Student: The target is a DinB-like domain-containing protein from Bacillales.

Target sequence: MELQQIKQKLKETRDELFGILTGLSGDQLNQKDLNSWSISQVCQHLFKTEELYVVAIKKGLKSKEDSFIENKSVEFLLDRSQKLEAPDIAKPTDEFLEYEEIIEKLNNSRQKLLELLNTVEDESVLSKRHFMHPVFKEMLLIEWVKSLYLHEQRHINQINEIIDRLK

Starting minibinder: NEEKLKELRELFEEYVKKGKSFYEFGWAAFHFIIVKLAADDDYNNPKAQKLVRELYDAYEEYDKRRRAQ

Folding the sequences together gives this model.
Amino acid sequence: MELQQIKQKLKETRDELFGILTGLSGDQLNQKDLNSWSISQVCQHLFKTEELYVVAIKKGLKSKEDSFIENKSVEFLLDRSQKLEAPDIAKPTDEFLEYEEIIEKLNNSRQKLLELLNTVEDESVLSKRHFMHPVFKEMLLIEWVKSLYLHEQRHINQINEIIDRLK
Amino acid sequence: NEEKLKELRELFEEYVKKGKSFYEFGWAAFHFIIVKLAADDDYNNPKAQKLVRELYDAYEEYDKRRRAQ
């Protein structure tokens, strides 16, 4: 039940993101100021982060011991007033990406997530296993999944700010 | 396994020496866990999980004290 609601939110934020991207030229997607990310670079960060989360969730599912930890306030990810620097392995490159490449990469990381979640026979396990998160420390796997749509929404807000600056 | 845990402790010492923040250490340790410890059961070993938490807590405390100076 909770996982189904999270999957719906994942779809809704992804649909919003794609709706935004489809209206942009390749030049608009890759345009950047000196010290900021382009829209394509924000998208690179999104799919690189999702791939890392898929690995963390997969490894957390291998645990044989139940976790008795509190839910974390992952809604904090929506608060852009706190700057959270991306880890090196999730930082974008300066590569120019076409719209189709961005869409393909985002679809690929999402497919990996959904395929992993489909392997989980007992969904309650996601609320009984954890993986160590560098910000939230021990975080239940269901919250790793939930945080992905919150993280994406945070960056949709960033993308809209970039679009407002394009002329 | 024991060699990988030794490497994780060395990462801690390296980041302390370089004056890195808890956030920087936290993500470097996360990457190490995924790449080096995530070979099947290494991270799921209770000893490894305990060490990871202890290093996170120790670095967080170190960083708080350093920033308070």

Tutor: Every structure and binding outcome here is a computational prediction, and none comes from an assay.

Student: What happens in the first trial, with Y43I and R53H in the binder?

Tutor: Predicted affinity falls. Binder Ile43 still lies against target Phe131, as the tyrosine does. In helix 3, His53 hydrogen-bonds to target His130 and Glu138 but gives up the arginine's salt bridge to Glu138. Either the lost charge pair or the smaller side chain at 43 could be responsible.

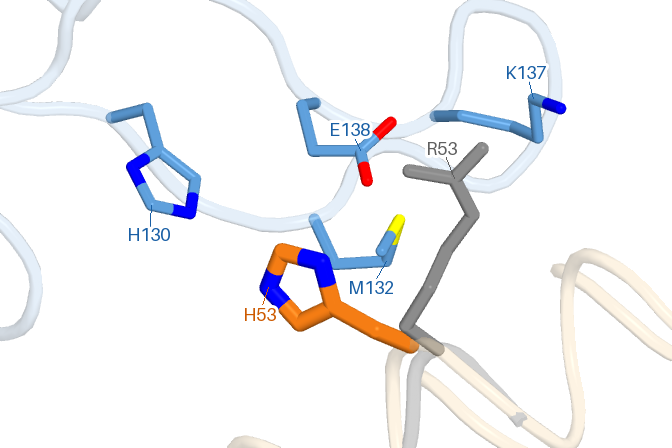
R53H beside target His130, Met132, Lys137 and Glu138, with the old side chain gray, the new one orange and the target blue. In every panel, a dashed line is a polar contact in that particular model; the text follows the consensus of the predictions, so the two can differ.

Student: What about W27E with D57P?

Tutor: That ranks far lower than the start, and the binder cannot be placed reliably. Its Trp27 originally rests on target Pro87, His133 and Pro134, while its Asp57 pairs with target Lys137. Glutamate probably suits those rings poorly, and proline both removes a charge and may distort helix 3.

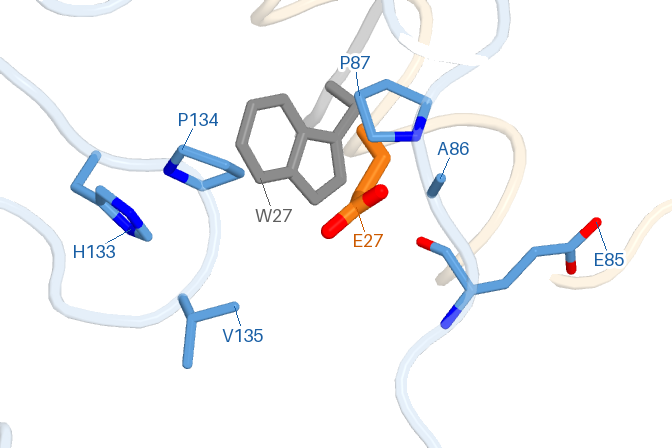
W27E with target Glu85 to Pro87 and His133 to Val135.

Student: And D40F with E60D?

Tutor: Predicted affinity is about unchanged, so the start remains the working design. Binder positions 40 and 60 lose their salt bridges to target Lys62 and Lys137 respectively. Those bridges may matter little, or new contacts from binder Arg53 and Tyr56 to Lys137 may compensate.

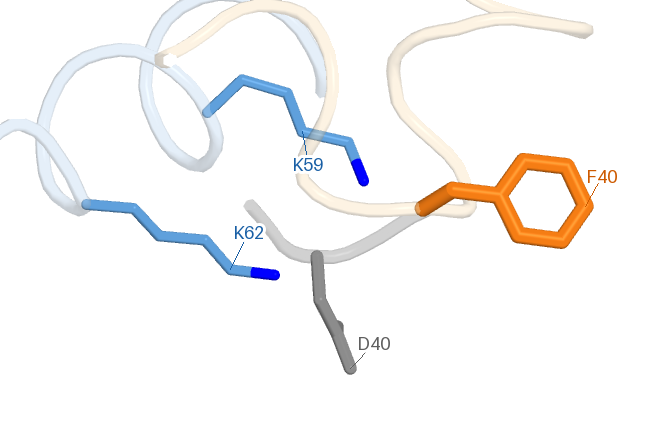
D40F with target Lys59 and Lys62.

Student: How do V35N and N44Q fare?

Tutor: The pair outperforms the start in silico and becomes the working design. Binder position 35 has no lasting target contact before or after. In the loop, Gln44 keeps target Ser63 but loses the hydrogen bond to the Lys62 backbone. Binder Tyr56 gains contact with target Lys137, while binder Tyr23 loses a hydrogen bond. These contacts don't readily explain the gain.

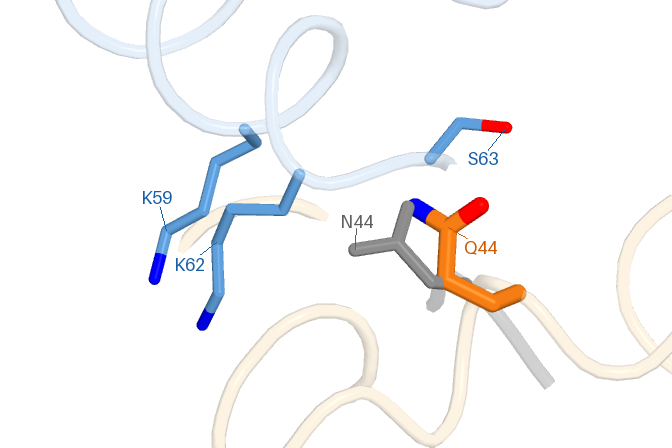
N44Q with target Lys59, Lys62 and Ser63.

Student: What follows from Y23I and Q44Y?

Tutor: Predicted affinity rises, and both replacements carry forward. Binder Tyr44 reaches across target Lys59, Lys62 and Ser63 and hydrogen-bonds to the Lys59 backbone. A ring with a hydroxyl plausibly suits lysines' long carbon chains and the polar backbone beside them. In helix 2, binder Ile23 drops target Glu85 but keeps the nonpolar Leu84 and Val135. Either replacement could supply the gain.

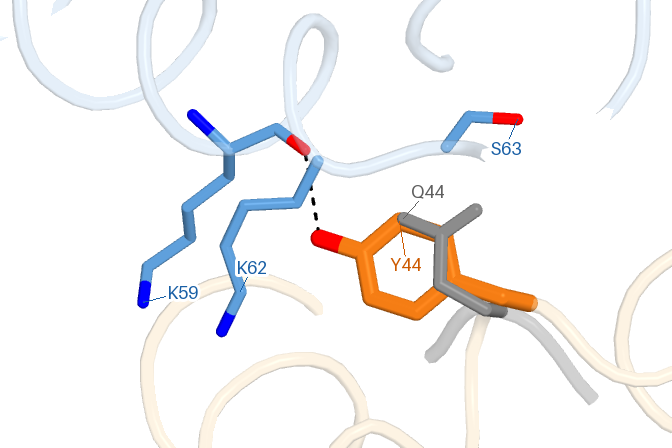
Q44Y with target Lys59, Lys62 and Ser63.

Student: What do Y44N and Y56F do?

Tutor: They rank far lower than the working design. Binder Asn44 only grazes the patch that tyrosine covers, and its backbone hydrogen bond to the target is gone. Binder Phe56 keeps target Met132 but loses Pro134 and Lys137. The shorter reach at 44 is a plausible cause, though this trial cannot separate the two.

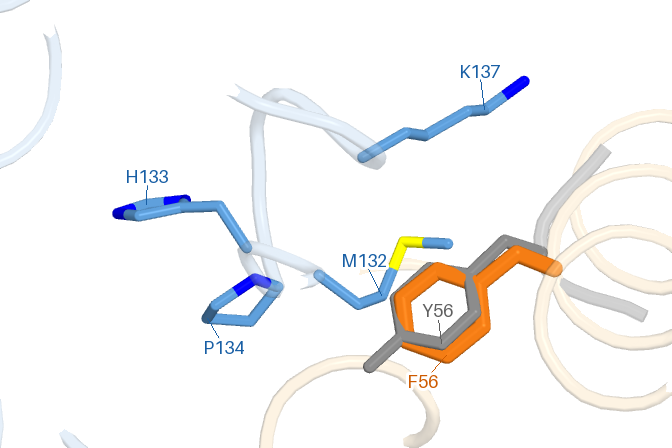
Y56F with target Met132, His133, Pro134 and Lys137.

Student: How about I23Y with L37M?

Tutor: Predicted affinity is lower. Binder Tyr23 meets the same target residues as isoleucine, Leu84 and Val135, and position 37 has no stable contact either way. Elsewhere, binder Phe22, Ile33 and Ile34 each lose a contact while other contacts form, so the cause is unclear.

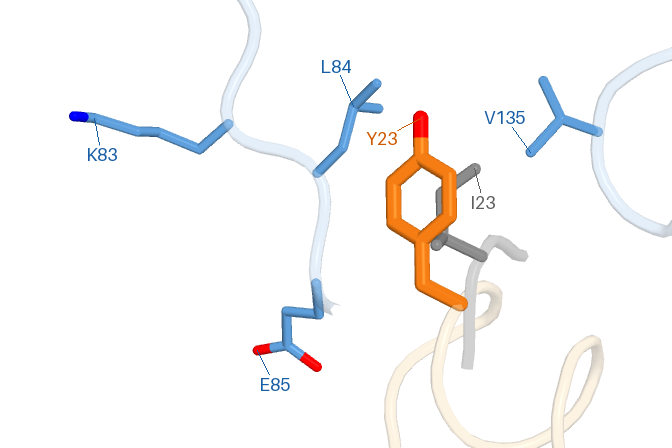
I23Y with target Lys83, Leu84, Glu85 and Val135.

Student: And G26I with A39W?

Tutor: This variant is far inferior by the score. Binder Ile26 presses on target Pro134, which glycine only brushes, while Trp39 hardly engages target Lys59, just like alanine. The salt bridge from binder Asp41 to target Lys62 disappears, as does binder Ile33's contact with target Met132. Added bulk may push neighboring side chains off the target.

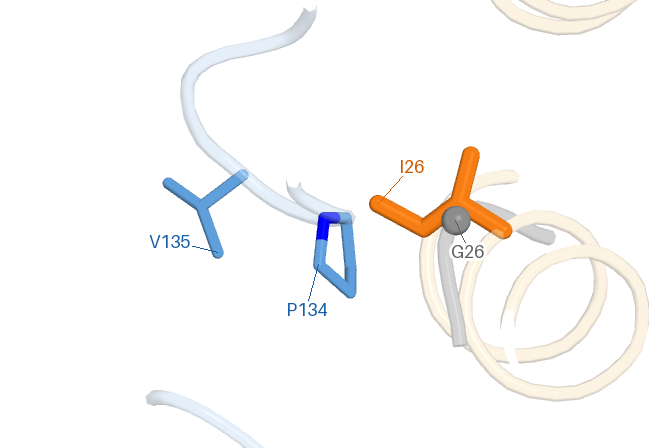
G26I with target Pro134 and Val135.

Student: What is the result of W27I and Y56D?

Tutor: Predicted affinity falls sharply, with no dependable bound arrangement. In the working design, Trp27 covers target Leu52, Pro87 and Pro134, and Tyr56 covers target Met132, Pro134 and Lys137. A smaller branched side chain and a short acid probably cannot stand in for two broad rings on this largely nonpolar surface.

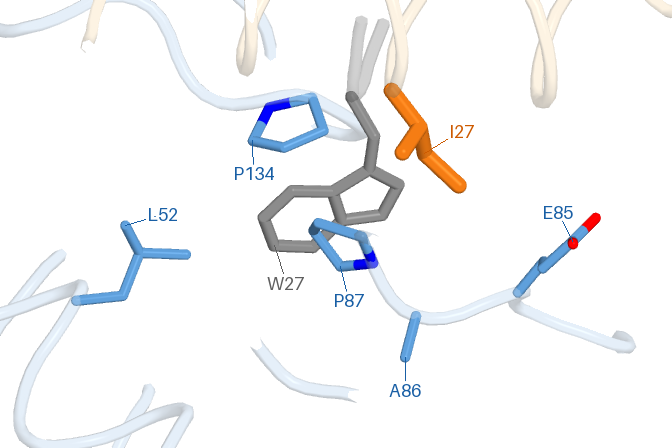
W27I with target Leu52, Glu85, Ala86, Pro87 and Pro134.

Student: Where do A39F and D57E land?

Tutor: They rank lower. Binder Phe39 adds bulk yet still only skims target Lys59. Binder Glu57 keeps the negative charge but loses aspartate's salt bridge to target Lys137, which suggests that side-chain length matters there as well as charge.

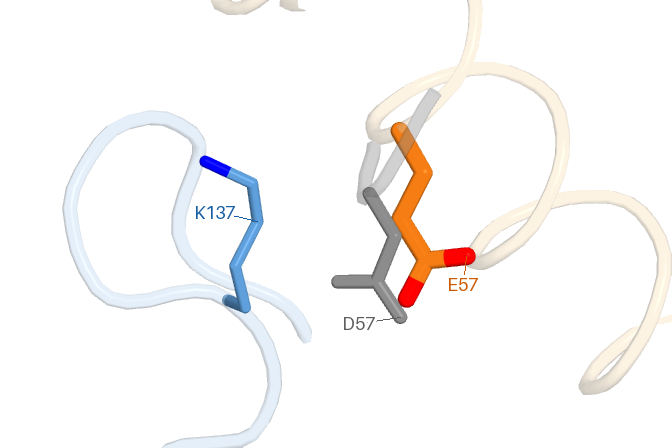
D57E with target Lys137.

Student: What about I33Y and V52Y?

Tutor: Together they underperform by a wide margin in silico. Binder Ile33 touches both target Phe131 and Met132, whereas Tyr33 keeps only Phe131. Binder Tyr52 still meets Met132, but binder Ala38 and Tyr43 come away from Phe131. Two large rings may crowd this strand of the target.

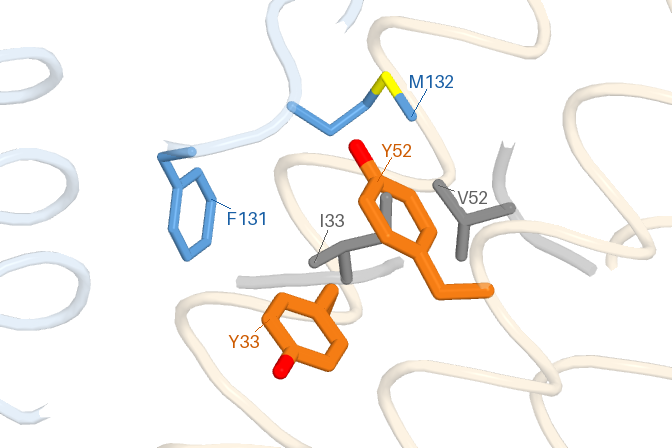
I33Y and V52Y with target Phe131 and Met132.

Student: And Y43V with V52R?

Tutor: Predicted affinity is much lower. Binder Tyr43 lies against target Phe131 and hydrogen-bonds to the Met132 backbone. Valine does neither, touching target Lys59 instead. Binder Arg52 makes its own bond to that backbone, but this apparently does not offset losing the ring, placing a charge beside methionine, or both.

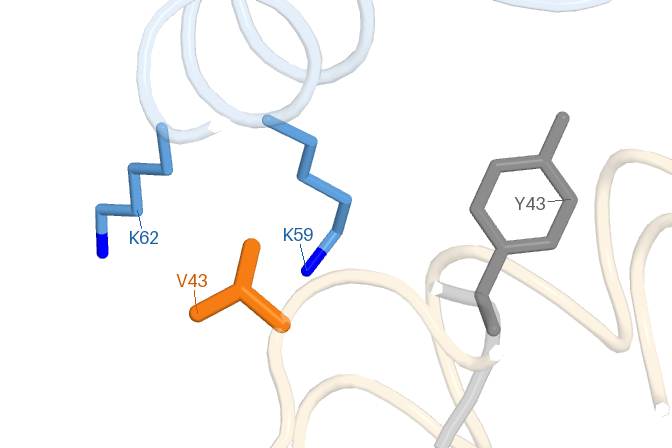
Y43V with target Lys59 and Lys62, the old binder overlaid on the new pose.

Student: How does I23E with Y56F compare?

Tutor: It is inferior by the score. Binder Glu23 hydrogen-bonds to the backbone of target Glu85 but abandons Leu84 and Val135, while binder Phe56 retains only target Met132. Trading nonpolar contact for a charged group at 23 may be the cost, although that replacement is not isolated.

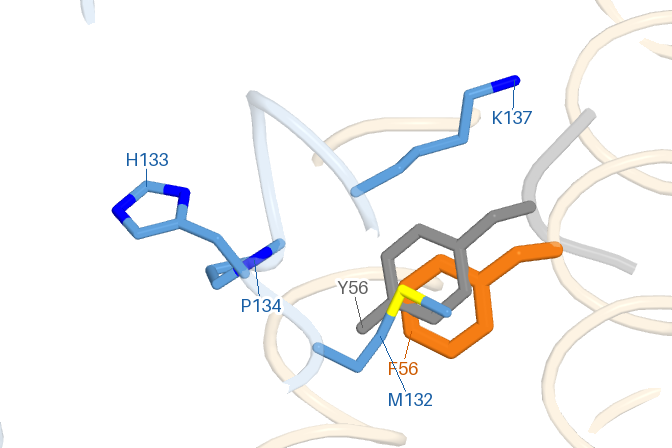
Y56F with target Met132, His133, Pro134 and Lys137.

Student: What happens with D41W and Y56I?

Tutor: Predicted affinity falls steeply. Binder Trp41 forfeits aspartate's salt bridge to target Lys62 and finds no steady partner. Binder Ile56 keeps target Lys137 but misses Met132 and Pro134, perhaps because it lacks a ring's reach. Both losses could contribute.

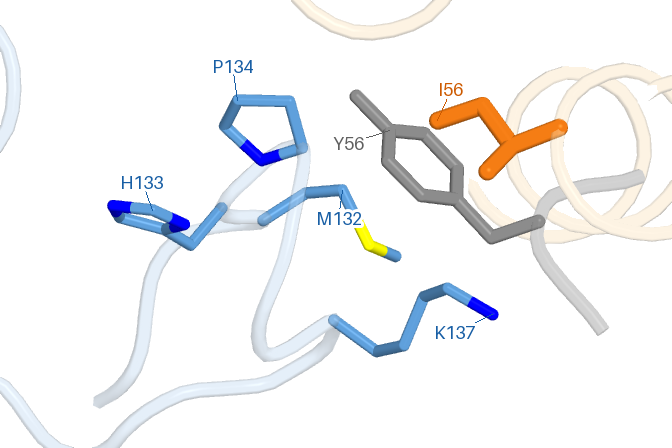
Y56I with target Met132, His133, Pro134 and Lys137.

Student: What about F30L and V52M?

Tutor: That design ranks far lower. Binder Phe30 sits among target Leu52, Ala56, Phe131, Pro134 and Trp144, and leucine reaches only Phe131. Binder Met52 keeps valine's contact with target Met132. An underfilled hydrophobic pocket at 30 seems the likelier cause, though extra size at 52 may also hurt.

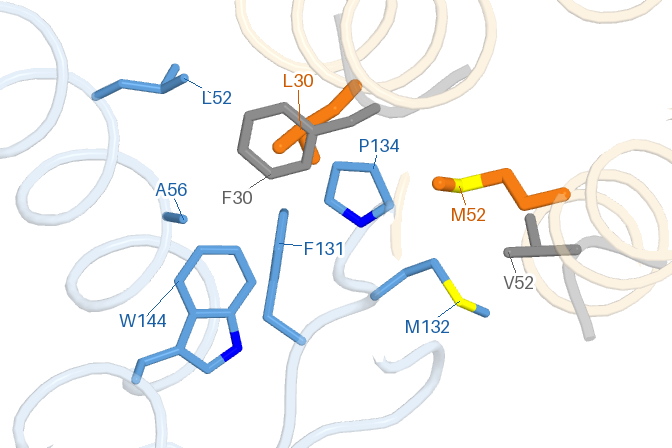
F30L and V52M with target Leu52, Ala56, Phe131, Met132, Pro134 and Trp144.

Student: And G26A with Y44N?

Tutor: The pair underperforms heavily in silico. Binder Ala26 settles against target Pro134, while binder Asn44 keeps only target Ser63, losing Lys59 and Lys62. This fits the earlier hints that 26 has little room and 44 benefits from a ring, without showing which matters more.

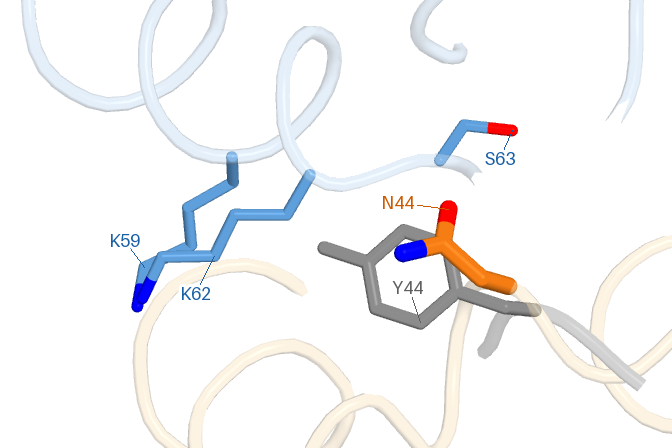
Y44N with target Lys59, Lys62 and Ser63.

Student: How do E24S and D41L fare?

Tutor: Predicted affinity falls. Binder Ser24 removes a negative charge near target Glu85, and binder Ser21 gains a hydrogen bond to that glutamate. However, binder Leu41 cannot form the salt bridge to target Lys62, and helix 2 loses several nonpolar contacts. Those losses may outweigh any relief from repulsion.

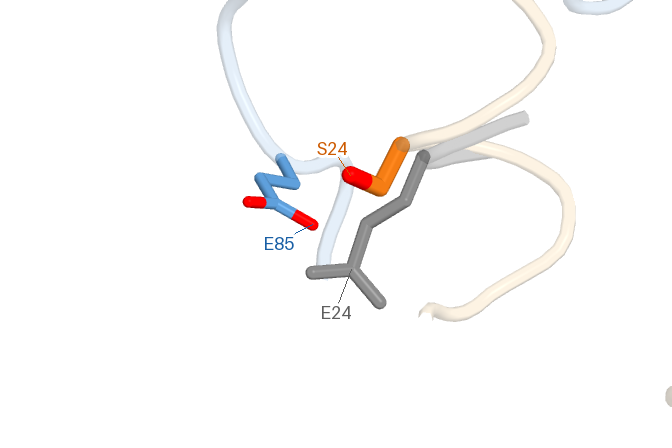
E24S with target Glu85.

Student: What do N1M and Y56F do?

Tutor: The variant ranks higher and becomes the working design. Binder position 1 has no persistent target contact in either form. Binder Phe56 loses target Pro134 but here holds both Met132 and Lys137, and binder Glu60 gains contact with that lysine. The tyrosine hydroxyl therefore seems dispensable, and the earlier losses with Y56F may reflect its partner replacements. Neither replacement alone can be credited with this gain.

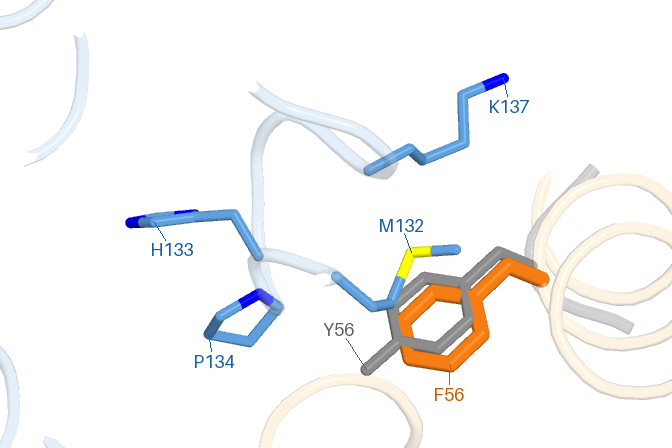
Y56F with target Met132, His133, Pro134 and Lys137.

Student: Which design is best overall?

Tutor: This working design, which differs from the start by N1M, Y23I, V35N, N44Y and Y56F. Its predicted affinity is far higher than the start's, and its interface is modelled with confidence.

Final sequence: MEEKLKELRELFEEYVKKGKSFIEFGWAAFHFIINKLAADDDYYNPKAQKLVRELFDAYEEYDKRRRAQ

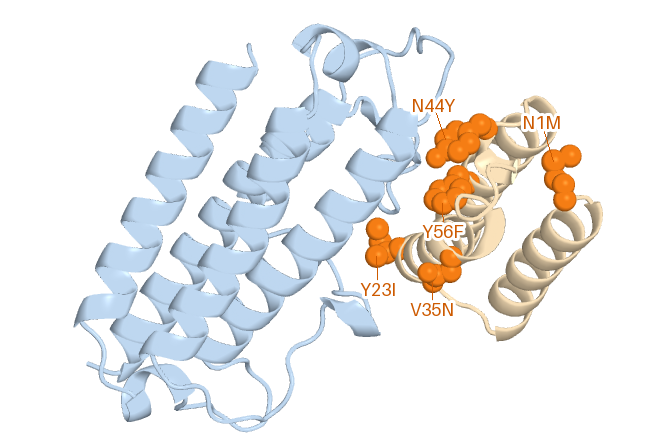
The whole final complex, with the target pale blue, the binder pale orange and side chains that differ from the start as orange spheres.

Student: What does this target want from a binder?

Tutor: The predictions favor a hydrophobic face on binder helix 2. Phe30 fills the pocket around target Phe131 and Trp144, Trp27 covers target Pro87 and Pro134, and isoleucines at 23, 33 and 34 extend the nonpolar contact. In the binder's loop, they favor tyrosines at 43 and 44, each combining ring contact with a hydrogen bond to the target backbone. On helix 3, they favor compact Val52 and an aromatic ring at 56 against target Met132, with Arg53 paired to target Glu138 and Asp57 to target Lys137.

Because the replacements come in pairs, preferences at single positions remain inferences. With that caution, the predictions argue against shrinking the binder's aromatic residues at 27, 30, 43 and 44, or removing the ring at 56. They also disfavor enlarging Gly26, Ile33, Ala39 or Val52, placing an acid at 23, making Asp41 hydrophobic, and putting proline into helix 3.